Mutating a minibinder against a Leptospira DUF1554 protein

The target is a DUF1554 domain-containing protein from Leptospira, and the sequence used may be one domain of it. Its site comprises a short helix and the flanking loops, one of them rich in glycine.

Target sequence: MFLSSSTRSGRIGIGGVAGADAVCNADSNRLQDKTYKAMVTVSGVREALGNPTGTMTYTDWVLKANTFYSNSTDTANTTGSTTTSNRIFRDSNTTMQMNFALGTNGTRFWTGMTITGGNLVNSSDNCTNWTITNAGINGVTGLVGASTTTLVDTTTDTCNVTKSIVCVEQ

Starting binder, 75 residues: GKVLEFLDVGLRNIILGVEYDFDKKIVTFRNYWKDKNGKPIEDEPIAEATMPLSDADEEEKEVVEEAIELARRRQ

Predicted starting complex, target first:
């Protein structure tokens, strides 16, 4: 997986999630001969929902179960995270936490994911399904830390600003 | 009827296919890899979205209008 080198407003590309996938596959961080999907969520289109230690449901979800992911832009780095049998990260028993950095500390990226009542759900703060650049609308973001990447965070930004996206090898 | 046109939207090695069904007023956007000649590899699209044209945003509508104009000029 990689954090995109290009940044996009809340209107990530043409055709919603398909446009976000196209952005990933055009990105300079893409490994040759690999195909990617953007880790952004839209209800009924791309999602992983439910109890992170119990029953979950999926639509066009980008992560495989029990699979090791690392920052593919750092070929010397073997540090990464393995997904659970529920096709999500849970490093440090924290839903959608990765204990490795996908990029520069402090970088934010669009996600659309949040936690309600302990369950992974889609946030309504998703720039109208990633179609709008309006400053009056918000998108929820994740954060790259010094040695972590937090995919579920409560911080939003207005949809006119640009953020990276996380791109996952398929 | 339908039109199908291919547009360069500034994504490296990718071509956007725009299919518009005039009867249903439905647009399908498909992204394709370019071959070595700059042509879309049509049998394996990267990604696809289908929506009523009324749901398309302003830039998507402009892209559909460009596709319709290109198709008209072929005839």
């Amino acid at each position: 997986m990689f954090l995109s080198s290009s940044t996009r407003s809340g209107r990530i590309g043409i055709g919603g999630v398909a446009g976000a996938d196209a952005v990933c596959n055009a990105d300079s961080n893409r490994l040759q001969d690999k195909t990617y999907k953007a880790m952004v969520t839209v209800s009924g289109v791309r999602e992983a929902l439910g109890n992170p230690t119990g029953t979950m449901t999926y639509t066009d979800w980008v992560l495989k179960a029990n699979t090791f992911y690392s920052n593919s832009t750092d070929t010397a780095n073997t540090t990464g995270s393995t997904t659970t049998s529920n096709r999500i990260f849970r490093d440090s028993n924290t839903t959608m936490q990765m204990n490795f950095a996908l990029g520069t500390n402090g970088t934010r990226f669009w996600t659309g994911m949040t936690i309600t009542g302990g369950n992974l759900v889609n946030s309504s703060d998703n720039c109208t399904n990633w179609t709008i650049t309006n400053a009056g609308i918000n998108g929820v973001t994740g954060l790259v830390g010094a040695s972590t990447t937090t995919l579920v965070d409560t911080t939003t930004d207005t949809c006119n600003v640009t953020k990276s996206i996380v791109c996952v090898e398929q | 009827g339908k039109v199908l046109e291919f547009l360069d939207v500034g994504l490296r090695n990718i071509i956007l296919g725009v299919e518009y069904d005039f009867d249903k007023k439905i647009v399908t956007f498909r992204n394709y890899w370019k071959d070595k000649n700059g042509k879309p590899i049509e049998d394996e699209p990267i990604a696809e979205a289908t929506m009523p044209l009324s749901d398309a945003d302003e830039e998507e509508k402009e892209v559909v209008e460009e596709a319709i104009e290109l198709a008209r000029r072929r005839q």

The binder lays its strands against the target's Ile14 and Gly15 and the helix carrying Ala18, Ala22, Asn25 and Ala26, while acidic side chains face the target's Arg11. Every structure and binding verdict here comes from computation, not experiment. Each mutant is made from, and compared with, the best design so far, called the template.

The first mutation, E59N, replaces a glutamate in the binder's helix that forms a salt bridge with target Arg11. The mutant is predicted to bind far worse and has no reliable placement on the target. Asparagine is shorter and uncharged, so the lost attraction is a likely cause.

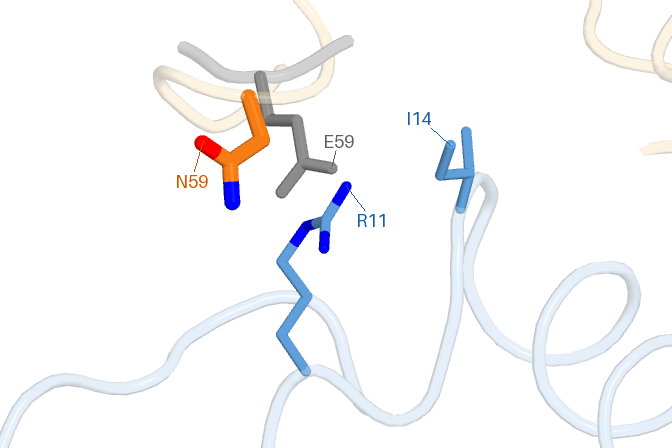
E59N beside target Arg11 and Ile14, with the old side chain gray, the new one orange and target residues blue. The close-ups each come from a single predicted structure, whose polar contacts are dashed; the text counts only contacts that most of the models share.

W33Q exchanges a strand tryptophan that rests against target Asn25 and Arg30. Predicted binding is much worse, and the docking becomes uncertain. A flexible, polar glutamine probably cannot replace the broad face of a ring.

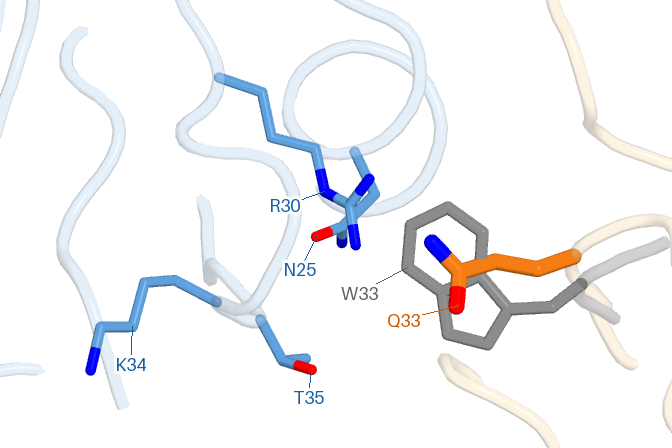
W33Q with target Asn25, Arg30, Lys34 and Thr35.

M51N alters a strand methionine that only grazes target Gly15. This mutant is predicted to bind about as well as the template and is not kept. Asn51 makes no lasting contact, and binder Arg12 loses its hydrogen bond to the backbone of target Asp27, suggesting that neither interaction matters much.

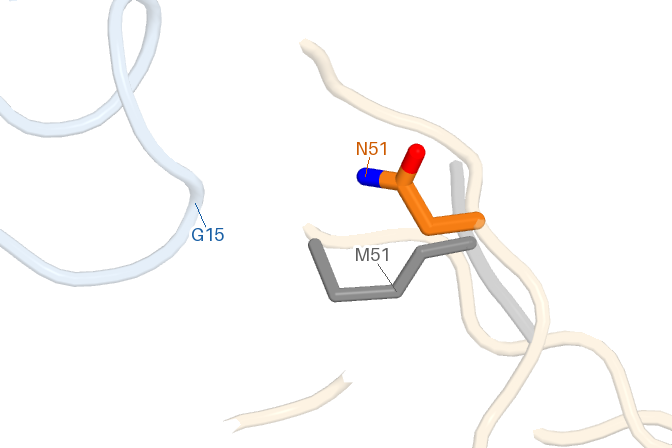
M51N near target Gly15.

D57R reverses the charge of a loop aspartate paired with target Arg11. The result is predicted to bind far worse, with no dependable bound arrangement. Repulsion between the arginines is a plausible reason.

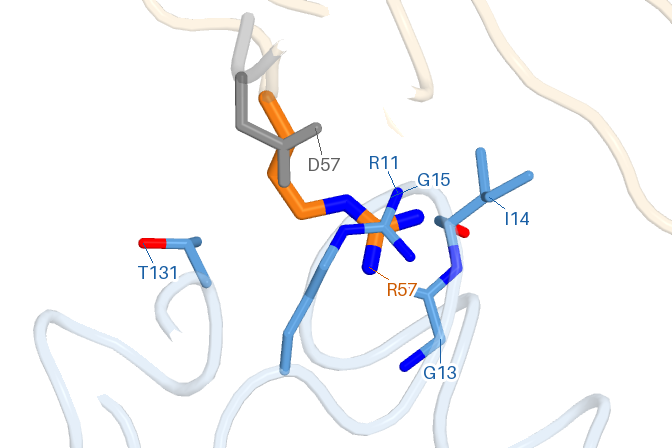
D57R laid onto the template's pose, with target Arg11, Gly13, Ile14, Gly15 and Thr131.

L11W and E60L come together. The binder's loop residue Leu11 touches target Ala22 and Ala26, while its helical Glu60 touches target Ile14 and hydrogen bonds to the Gly15 backbone. The double mutant is predicted to bind much worse and cannot be placed with confidence. Tryptophan may crowd the helix, and a leucine side chain cannot make the hydrogen bond, but the effects cannot be separated.

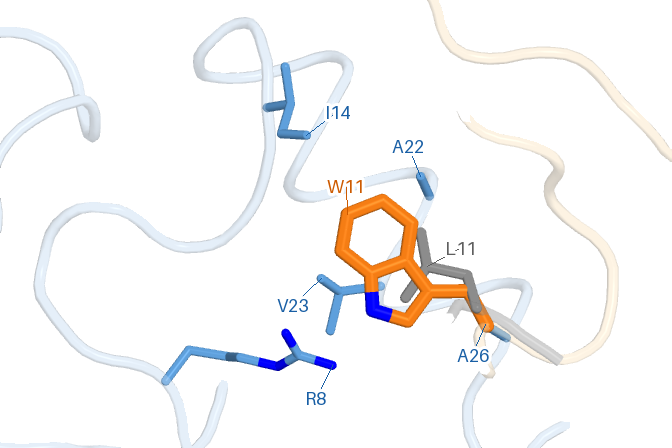
L11W with target Arg8, Ile14, Ala22, Val23 and Ala26.

W33F returns to the tryptophan lying on target Asn25 and Arg30. This mutant is predicted to bind better and becomes the template. Phe33 keeps the same partners, although binder Arg12 loses its bond to target Asp27 and binder Ile14 leaves target Ala22. Taken with W33Q, this suggests that the position needs a ring, but the contacts do not explain why the smaller one is preferred.

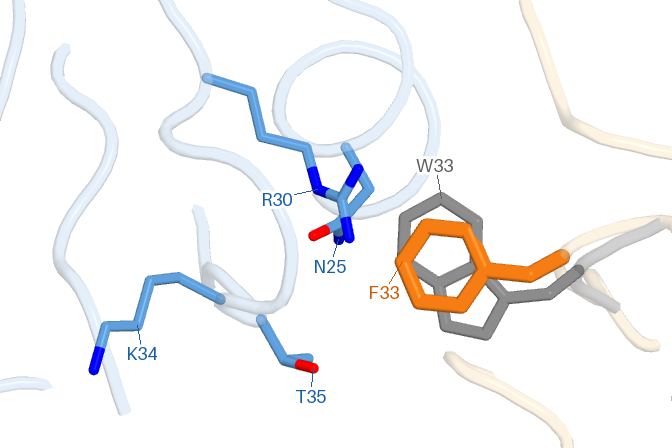
W33F with target Asn25, Arg30, Lys34 and Thr35.

F29I and E59N change a strand phenylalanine touching target Ile14 and the glutamate paired with target Arg11. Together they are predicted to bind far worse. Ile29 only brushes target Ile14 and Gly15, Asn59 offers Arg11 a hydrogen bond in place of the salt bridge, and neighboring contacts shift. E59N was damaging alone and may account for the loss, leaving the role of F29I unresolved.

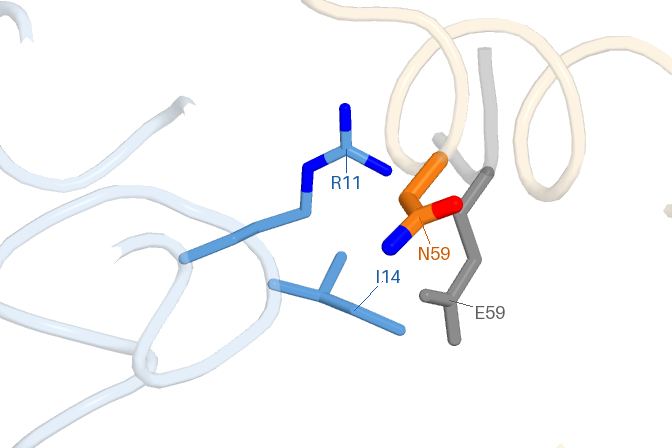
E59N with target Arg11 and Ile14.

L11V shortens the leucine that covers target Ala22 and Ala26. Binding is predicted to be much worse, and no convincing complex emerges. Alanines protrude very little, so valine may be too short to reach them.

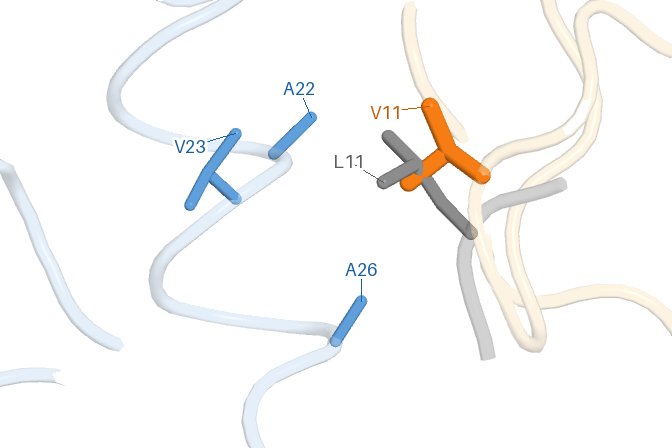
L11V facing target Ala22, Val23 and Ala26.

R12P replaces the adjacent loop arginine, which in this template touches target Ala26. Predicted binding is essentially unchanged, and the template stays. Pro12 scarcely reaches Ala26, while binder Glu59 gains contact with target Ile14. The arginine side chain appears to contribute little.

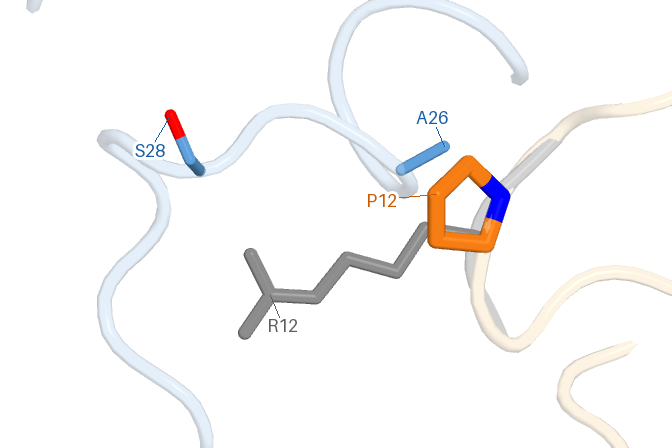
R12P near target Ala26 and Ser28.

A47S adds a hydroxyl to a strand alanine sitting against target Ala18. The mutant is predicted to bind better, so Ser47 joins Phe33 in the template. Serine retains that contact, hydrogen bonds to the Ala18 backbone and also touches target Asp21. It probably helps by adding a polar bond with little extra bulk.

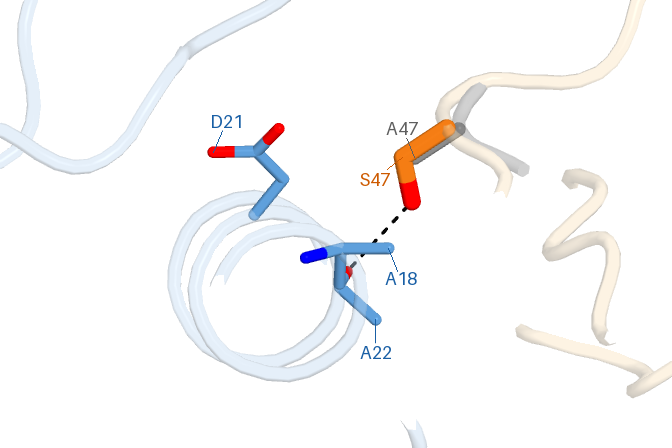
A47S with target Ala18, Asp21 and Ala22.

F33W and S47K restore tryptophan over target Asn25 and Arg30 and replace the serine bonded to target Ala18. This pair is predicted to bind far worse. Trp33 adds contact with target Thr35. Lys47 forms a salt bridge with target Asp60, but lacks the backbone bond and approaches the positive charge of target Arg46. The binder's Ile14 and Ile46 also lose contacts with the target helix. Both mutations may contribute, since tryptophan was already the less favored ring.

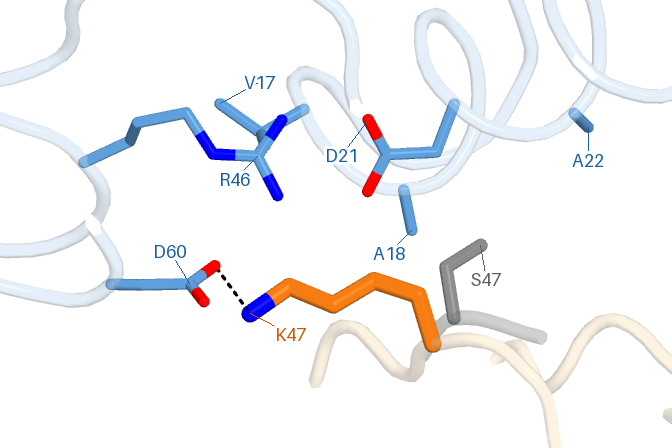
S47K among target Val17, Ala18, Asp21, Ala22, Arg46 and Asp60.

S47Q changes only the serine, which meets target Ala18 and Asp21. The prediction is for much worse binding. Gln47 touches the same residues but makes no hydrogen bond to the backbone. Polarity alone seems insufficient, and the donor probably has to sit on a short side chain.

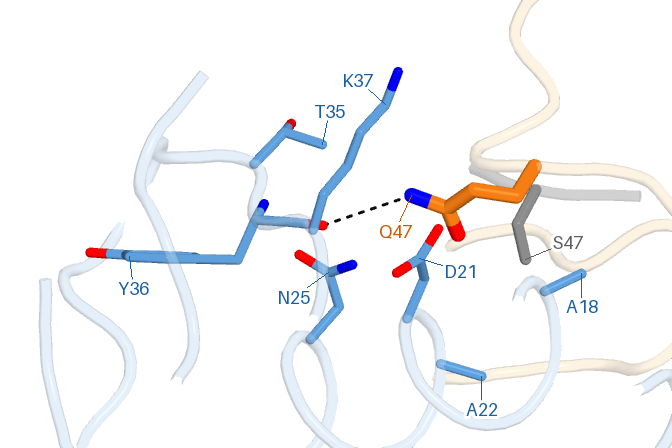
S47Q with target Ala18, Asp21, Ala22, Asn25, Thr35, Tyr36 and Lys37.

A49N enlarges an alanine on the same strand that lies against target Gly15. It is predicted to bind far worse, even though Asn49 keeps the contact and adds a hydrogen bond to the Gly15 backbone. The contacts do not account for this. Crowding, or the cost of burying an amide, may outweigh the new bond.

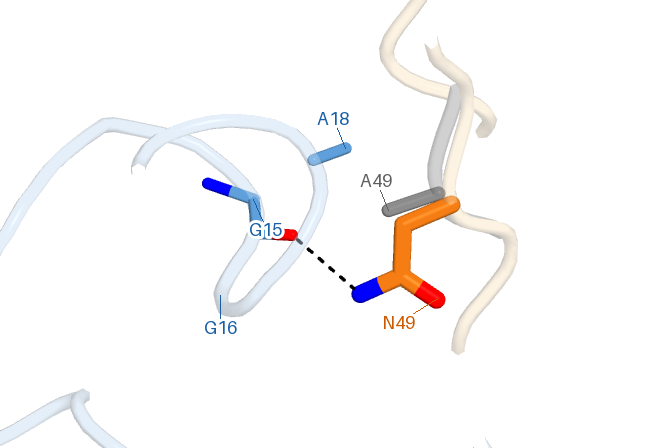
A49N beside target Gly15, Gly16 and Ala18.

N31Y and E48A both alter binder strands. In the template, Asn31 hydrogen bonds to the backbone of target Ala18 and touches Ala22, while Glu48 just skims Ala18. The mutant is predicted to bind better, and both mutations are carried forward. Tyr31 spreads over target Ala18, Gly19 and Ala22 and bonds to the backbone of target Ile14, while Ala48 remains marginal. Binder Leu11 now reaches target Val23, binder Ile14 regains target Ala22, and binder Glu60 forms a salt bridge with target Arg11. A ring would suit such a patch of small residues, but neither mutation is tested alone, so the gain belongs to the pair.

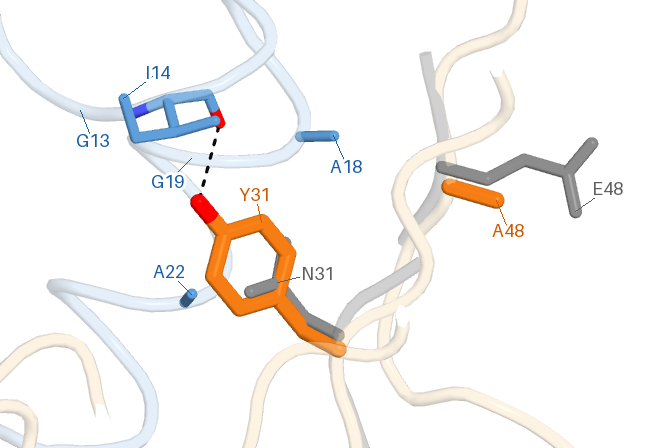
N31Y and E48A with target Gly13, Ile14, Ala18, Gly19 and Ala22.

Y31N and S47M replace the tyrosine bonded to target Ile14 and the serine bonded to target Ala18. Predicted binding is far worse, and the template is retained. Asn31 touches only target Ala22, while Met47 meets target Ala18, Asp21 and Lys37. Binder Ile14 loses target Ala22, and binder Val63 loses target Ile14. The missing backbone bonds and ring surface are likely causes, in unknown proportions.

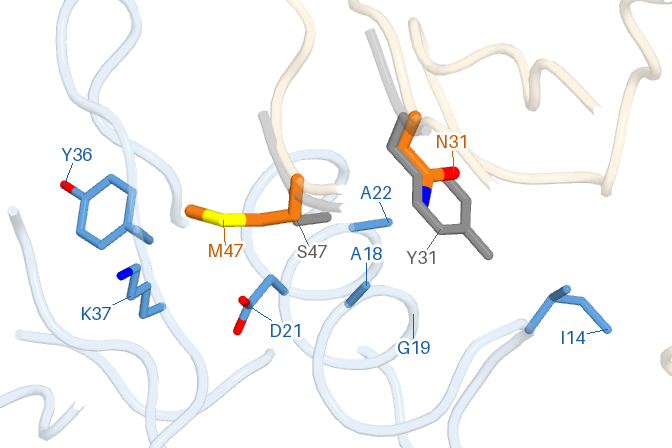
Y31N and S47M with target Ile14, Ala18, Gly19, Asp21, Ala22, Tyr36 and Lys37.

The best design carries N31Y, W33F, A47S and E48A, and is predicted to bind far better than the starting binder.

Final sequence: GKVLEFLDVGLRNIILGVEYDFDKKIVTFRYYFKDKNGKPIEDEPISAATMPLSDADEEEKEVVEEAIELARRRQ

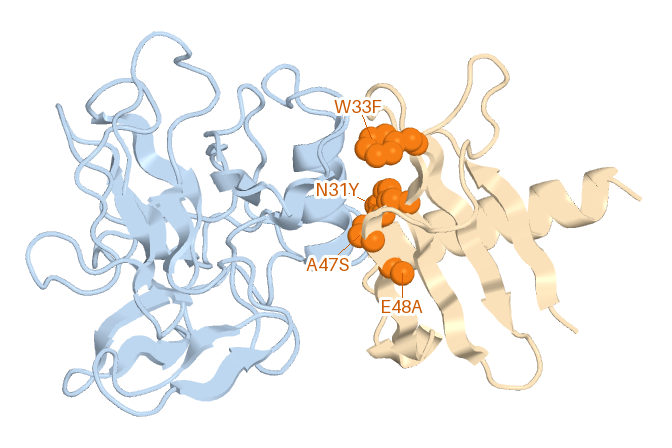
The final complex, with the target pale blue, the binder pale orange and side chains that differ from the start as orange spheres.

The predictions favor a binder that meets target Arg11 with the acidic Asp57, Glu59 and Glu60, and surrounds target Ile14 with the nonpolar Leu16, Phe29 and Val63, although this nonpolar group is not tested by single mutations. Along the target helix, they favor leucine at binder position 11, phenylalanine at 33, a short hydrogen bond donor such as serine at 47, and tyrosine at 31, introduced together with Ala48. Binder positions 12 and 51 tolerate the substitutions tried. The predictions argue against removing or reversing the negative charges facing Arg11, shortening binder Leu11, giving up the ring at 33, and placing larger side chains at 47 or 49, even when they offer a new salt bridge or hydrogen bond.